Engineer: The target is fluoroacetyl-CoA thioesterase from Bacteroidota. Its site spans strands, loops near the N-terminus and part of a helix.

Target sequence: MKKQLTTGIRGELSIIVTEKDTAARYGSGLIEVFATPAMIGLMEATAQQSVMSHLPPGSITLGTEVNIKHLKATPIGKKVICYSELKVVDGRRLEFSVQAFDEEGEIGCGTHTRFIVDKEKFINKLNTGK

Starting minibinder, 75 residues: GDFWYAIDKNRGIMHAFIDDVDEMSPEELEETLKEAIELWRKLKREGFRGNLILYLTPSSDQNDLSKSLKIRIEN

Modelled complex:
Amino acid sequence: MKKQLTTGIRGELSIIVTEKDTAARYGSGLIEVFATPAMIGLMEATAQQSVMSHLPPGSITLGTEVNIKHLKATPIGKKVICYSELKVVDGRRLEFSVQAFDEEGEIGCGTHTRFIVDKEKFINKLNTGK
Amino acid sequence: GDFWYAIDKNRGIMHAFIDDVDEMSPEELEETLKEAIELWRKLKREGFRGNLILYLTPSSDQNDLSKSLKIRIEN
């Protein structure tokens, strides 16, 4: 079945917070709670995966902007669920809403921007400097 | 050639992408444009309310969004 790229596409991913995901491990803080950069990574993965099957063959998306608030600390061992929704399609620019929750409620929210590129052409330009 | 497309239902826009236009004959490009426009008209008959934007991009500029020729088609 062919899936179309259209606004309204939703994504969902979850993780359990581990030592690898903490502010202390990332160096972004001193305590063993879910790090802001780890939450951003989860938000990007959620958005990226939500549209992957809707792209033409050979295309991927690249993240270009993250604008979020991290609202609440989450300890090791807790589940975090992240949701995304494709809100804007403007040419090859995609804008997502992203939201993350732990077991007690919302821990972060914001927007994420990605651009659709042809993977081989992008990599070739990086390798040749063109 | 071929095209692909994406739809913003909230803003009422169909974005149709025709890549590698410098590698197409004039006849190939004309046929591809007609196919994109025909799909847009079919979607309108099925309830889509919005305009078509065609993005014609040379093969060397495919990942540089500022280099596409944009053609807007309105109802």

Analyst: All the structures and binding outcomes here are computed, not measured.

Engineer: What happens with Lys9 to Glu and Phe17 to Ile in the binder?

Analyst: Predicted affinity falls against the parent, meaning the best design so far. Position 9 keeps its backbone hydrogen bond to target Thr7, but Ile17 only grazes target Gly91 and Arg92, where the phenyl ring rested. That lost packing may be the cost.

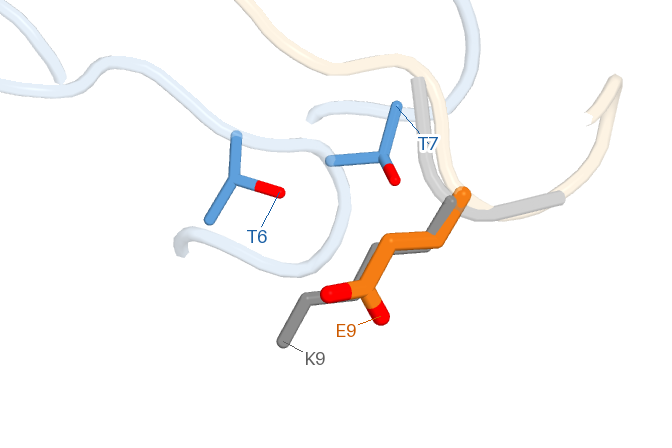
Lys9 to Glu, with the old side chain gray, the new one orange, and target Thr6 and Thr7 blue. Throughout, dashed lines are the polar contacts of just the one model drawn; the discussion ignores those that don't recur across predictions.

Engineer: And Tyr5 to Lys, Asp8 to Ala and Thr57 to Gln?

Analyst: Predicted affinity decreases sharply, and the candidate cannot be placed reliably. In the parent, Tyr5 lies against target Gln4, and Asp8 hydrogen-bonds to the backbone of target Val89. Alanine's side chain cannot make that bond, though no edit is isolated here.

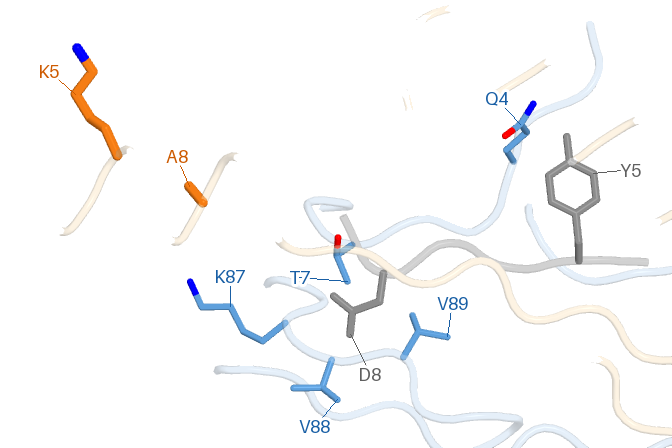
Tyr5 to Lys and Asp8 to Ala, overlaid on the parent's pose near target Gln4, Thr7 and Val89.

Engineer: What about Trp4 to Asn with Asp8 to Ser?

Analyst: The predicted effect is strongly negative, again with no trustworthy binding mode. Asparagine probably cannot replace the broad ring against target Pro56 and Ile116, and serine may be too short to reach the target's Val89 backbone.

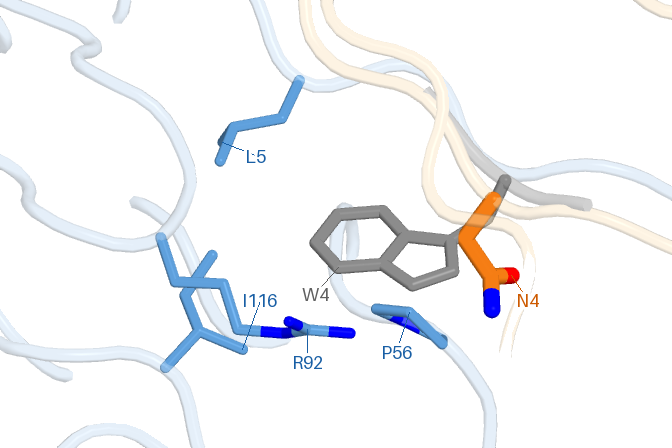
Trp4 to Asn, with target Leu5, Pro56, Arg92 and Ile116.

Engineer: Lys9 to Glu, His15 to Tyr and Asp61 to Gly?

Analyst: Predicted affinity is about level, so the parent stays. Tyr15 keeps histidine's hydrogen bond to the target's Val89 backbone and trades the one to Gly91 for one to Asp90. Binder Glu9 touches target Thr6, while position 61 has no lasting contact either way. Glu9 being tolerated here suggests that Ile17 caused the earlier decrease.

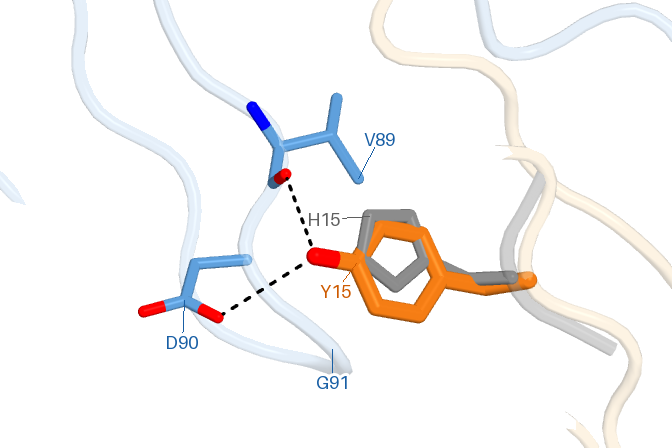
His15 to Tyr, beside target Val89, Asp90 and Gly91.

Engineer: How do Arg41 to Lys and Lys67 to Gln fare?

Analyst: The predicted effect is neutral, and neither is kept. Neither position steadily contacts the target, before or after.

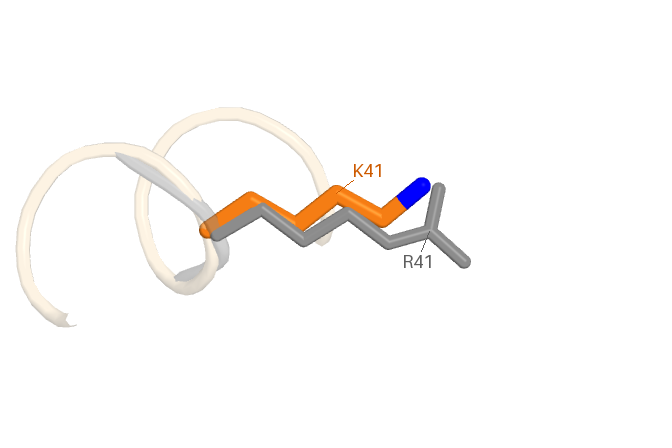
Arg41 to Lys, with no target residue near enough to draw.

Engineer: Ser59 to Val with Asn63 to Leu?

Analyst: Predicted affinity hardly moves, and the parent stands. Leu63 gives up asparagine's hydrogen bond to the target's Asp118 backbone but adds packing against target Phe122 and Lys125. Position 59 still skims target Lys121, which loses its hydrogen bond with binder Gln62. The new packing may offset the lost bonds.

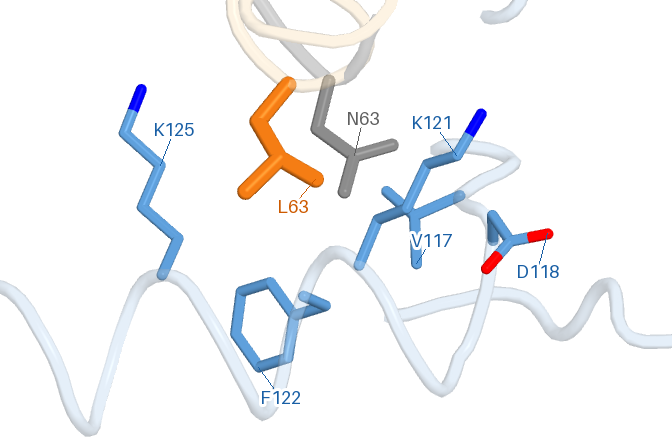
Asn63 to Leu, among target Val117, Asp118, Phe122 and Lys125.

Engineer: What do Ala6 to Phe and Ser60 to Trp do?

Analyst: The pair is computed to be unfavorable. Phe6 reaches beyond target Leu5 to Pro56, Val89 and Ile116, while binder Trp4 shifts off Ile116, so the rings may compete for space. Position 60 also loses its faint contact with target Lys125.

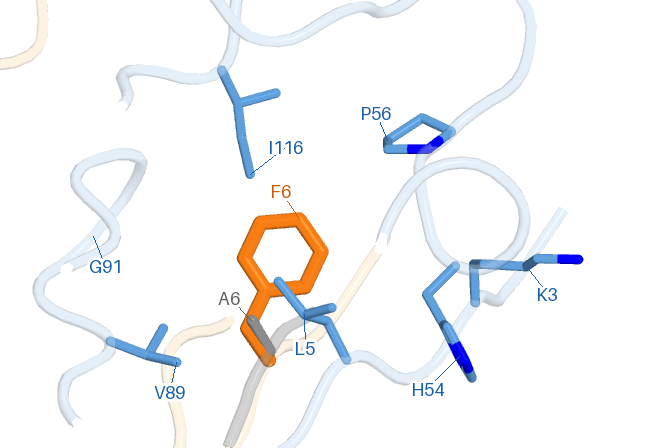
Ala6 to Phe, with target Leu5, Pro56, Val89 and Ile116.

Engineer: Trp4 to Met, Ile7 to Ser and Ser59 to Glu?

Analyst: Predicted affinity decreases. Met4 still meets target Pro56 and Ile116, Ser7 keeps the backbone pairing with target Leu5 and Thr7 and adds bonds to Thr6, and Glu59 only brushes target Lys121. However, binder Asn10 loses its hydrogen bond to the target's Lys87 backbone. That, or the smaller nonpolar surface, could be responsible.

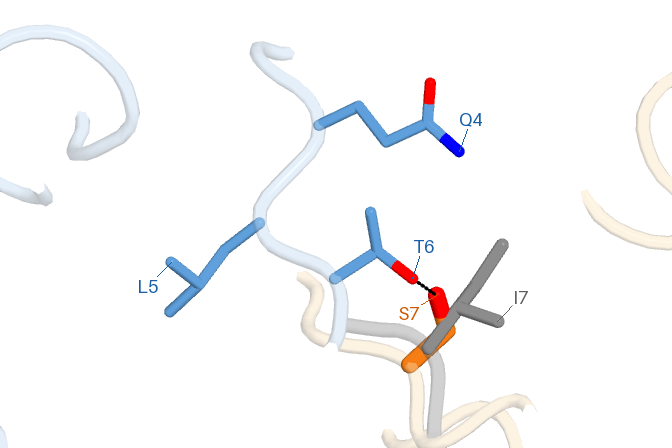
Ile7 to Ser, alongside target Gln4, Leu5 and Thr6.

Engineer: And Arg41 to Lys with Gln62 to Lys?

Analyst: Predicted affinity is essentially unchanged, so neither is adopted. Lys62 forms a salt bridge with target Asp118, but target Lys121 loses its hydrogen bond to position 62 and its salt bridge to binder Asp20, apparently an even trade. Position 41 stays out of contact.

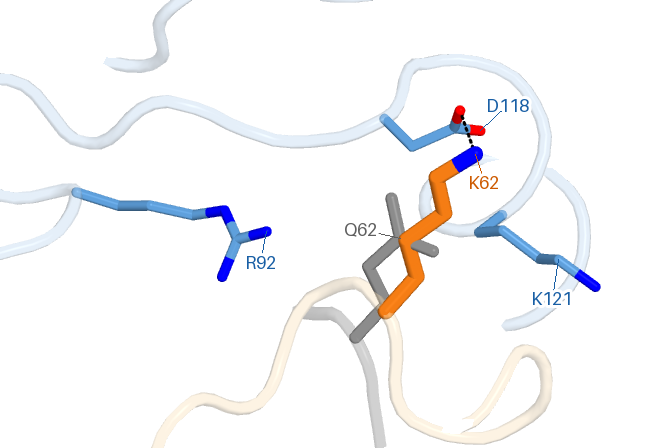
Gln62 to Lys, near target Arg92, Asp118 and Lys121.

Engineer: What about Leu33 to Ala, Asn51 to Asp and Thr57 to Ser?

Analyst: Predicted affinity rises, and this candidate becomes the parent. None of the new residues holds a target contact, and Thr57 only grazed target Arg92. A salt bridge appears between binder Asp61 and target Lys125, so the benefit may be indirect.

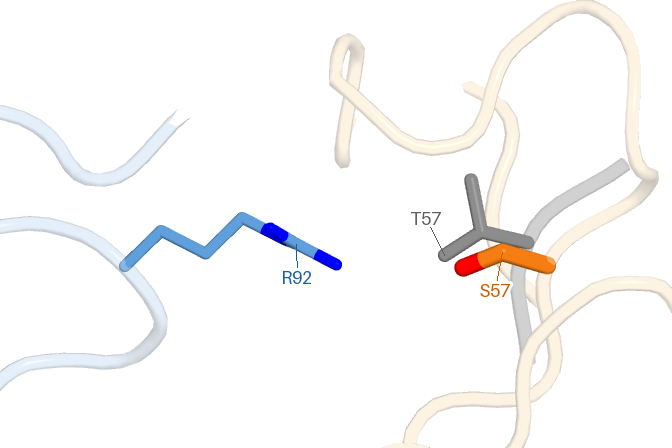
Thr57 to Ser, with target Arg92.

Engineer: Tyr5 to Thr, Ile7 to Gln and Asn10 to Leu?

Analyst: Predicted affinity falls steeply, leaving the binding mode uncertain. The parent's Tyr5 hydrogen-bonds to target Gln4, its Ile7 pairs with target Leu5 and Thr7, and its Asn10 bonds to the target's Lys87 backbone. Leucine lacks that amide, and the other edits may loosen the strand pairing.

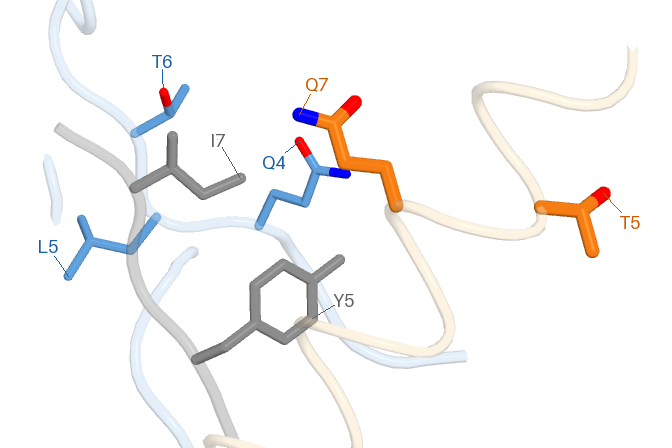
Ile7 to Gln and Tyr5 to Thr, overlaid on the parent's pose beside target Gln4, Leu5 and Thr6.

Engineer: How about Arg41 to Lys with Ser68 to Thr?

Analyst: The predicted effect is positive, and both carry forward. The contacts do not explain it: neither position engages the target, and binder Leu65 loses packing against target Gly91 and Arg92. Earlier candidates with Lys41 were neutral, which hints at Thr68 or the changed background.

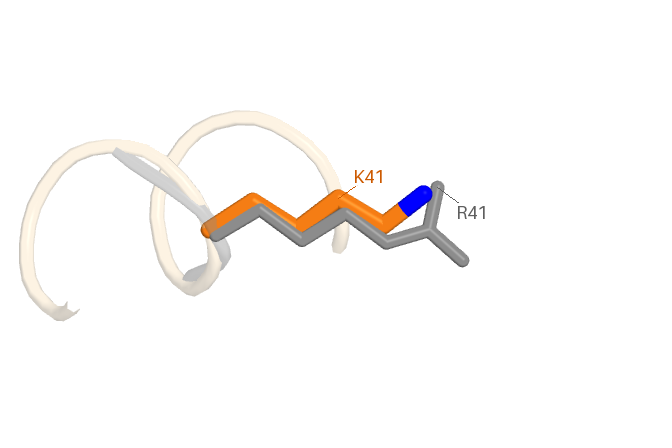
Arg41 to Lys, with no target residue within drawing range.

Engineer: Asp8 to Tyr and His15 to Phe?

Analyst: Together they are computed to be highly unfavorable. Both rings lie against the target, but the hydrogen bonds to its Val89 and Gly91 backbone vanish, as does binder Asn10's bond to target Lys87. Since Tyr15 was tolerated, missing polar groups seem a likelier problem than ring size at position 15.

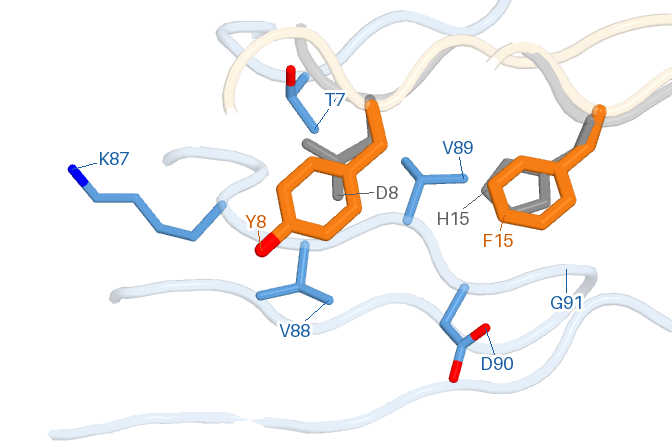
Asp8 to Tyr and His15 to Phe, with target Thr7 and Lys87 through Gly91.

Engineer: What follows from Arg11 to Leu, Ala16 to Val and Asn63 to Glu?

Analyst: Predicted affinity decreases. Leu11 loses arginine's contact with target Val88, and position 16 remains off the interface. Glu63 gains a salt bridge with target Lys125 but surrenders packing against Val117 and the bond to Asp118's backbone. Either position's losses could matter.

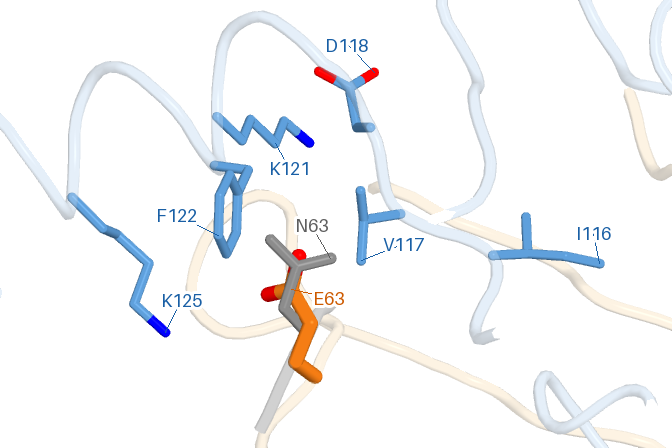
Asn63 to Glu, near target Val117, Asp118 and Lys125.

Engineer: Ala6 to Leu with Arg11 to Lys?

Analyst: The predicted effect is large and negative. Leu6 adds contacts with target Val89 and Ile116, while Lys11 loses target Val88 and, like arginine, sits near the positive charge of target Arg93. Both candidates enlarging position 6 fare worse, suggesting limited room, but so do both replacing Arg11.

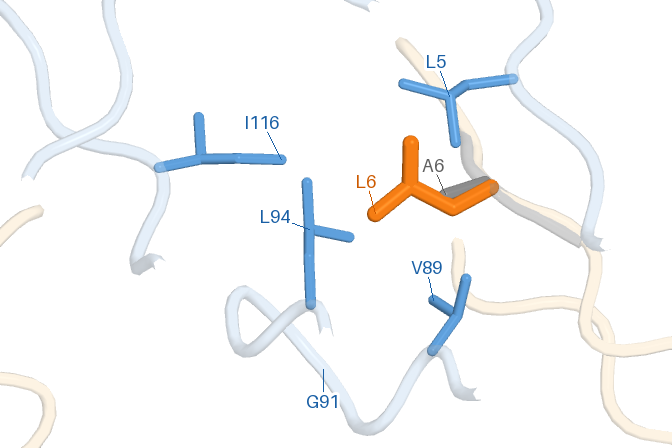
Ala6 to Leu, among target Leu5, Val89 and Ile116.

Engineer: And Lys9 to Tyr with Leu65 to Gln?

Analyst: Predicted affinity increases, and both are kept. Tyr9 retains the backbone bond to target Thr7 and rests against Thr6. Gln65 settles against target Arg92, which leucine only brushed, and binder Asn63 gains packing with target Asp118. Glu9 also reached Thr6 without a gain, so that contact alone may not explain this.

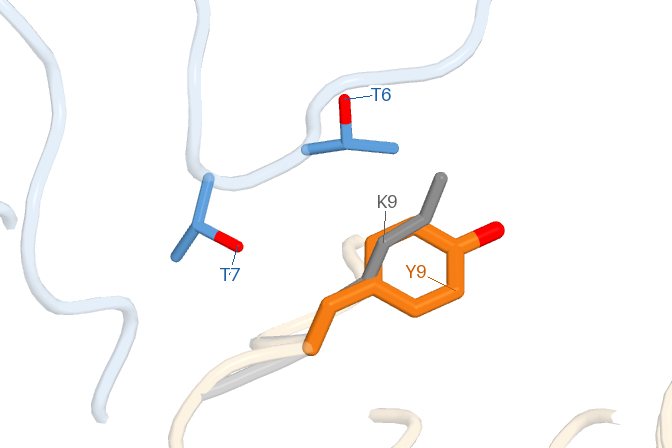
Lys9 to Tyr, beside target Thr6 and Thr7.

Engineer: Which design is best overall?

Analyst: That candidate, whose predicted affinity is far above the start's. It carries Lys9 to Tyr, Leu33 to Ala, Arg41 to Lys, Asn51 to Asp, Thr57 to Ser, Leu65 to Gln and Ser68 to Thr.

Final sequence: GDFWYAIDYNRGIMHAFIDDVDEMSPEELEETAKEAIELWKKLKREGFRGDLILYLSPSSDQNDQSKTLKIRIEN

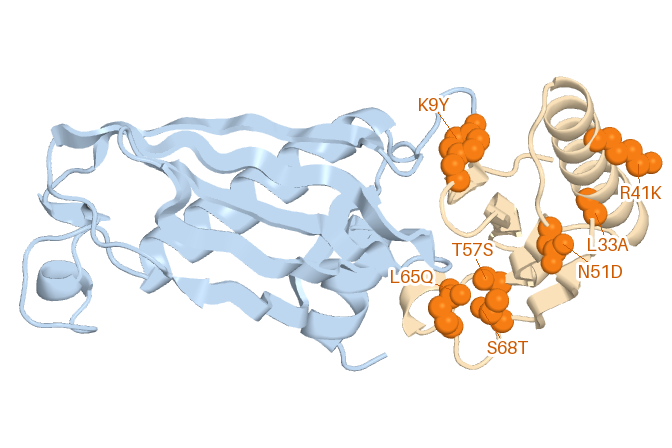
The final complex, with the target pale blue, the binder pale orange and side chains that differ from the start as orange spheres.

Engineer: So what does this target want from a binder?

Analyst: The predictions favor a strand that pairs with target Leu5 and Thr7 through binder Ile7, with aromatics at positions 4 and 5 and a small residue at 6. They also favor side chains that hydrogen-bond to the target's backbone from Lys87 to Gly91: binder Asp8, Asn10 and His15, with tyrosine tolerated at 15. Binder Arg11 against target Val88, and Phe17 against target Gly91 and Arg92, appear worth keeping. Binder positions 9, 62, 63 and 65 allow some variation, with Tyr9 and Gln65 favored together, and edits away from the interface can help.

Because the edits come in groups, single-position preferences are inferences. Still, the predictions argue against enlarging position 6, replacing the rings at 4, 5 and 17, or removing the hydrogen-bonding groups at 8, 10 and 15.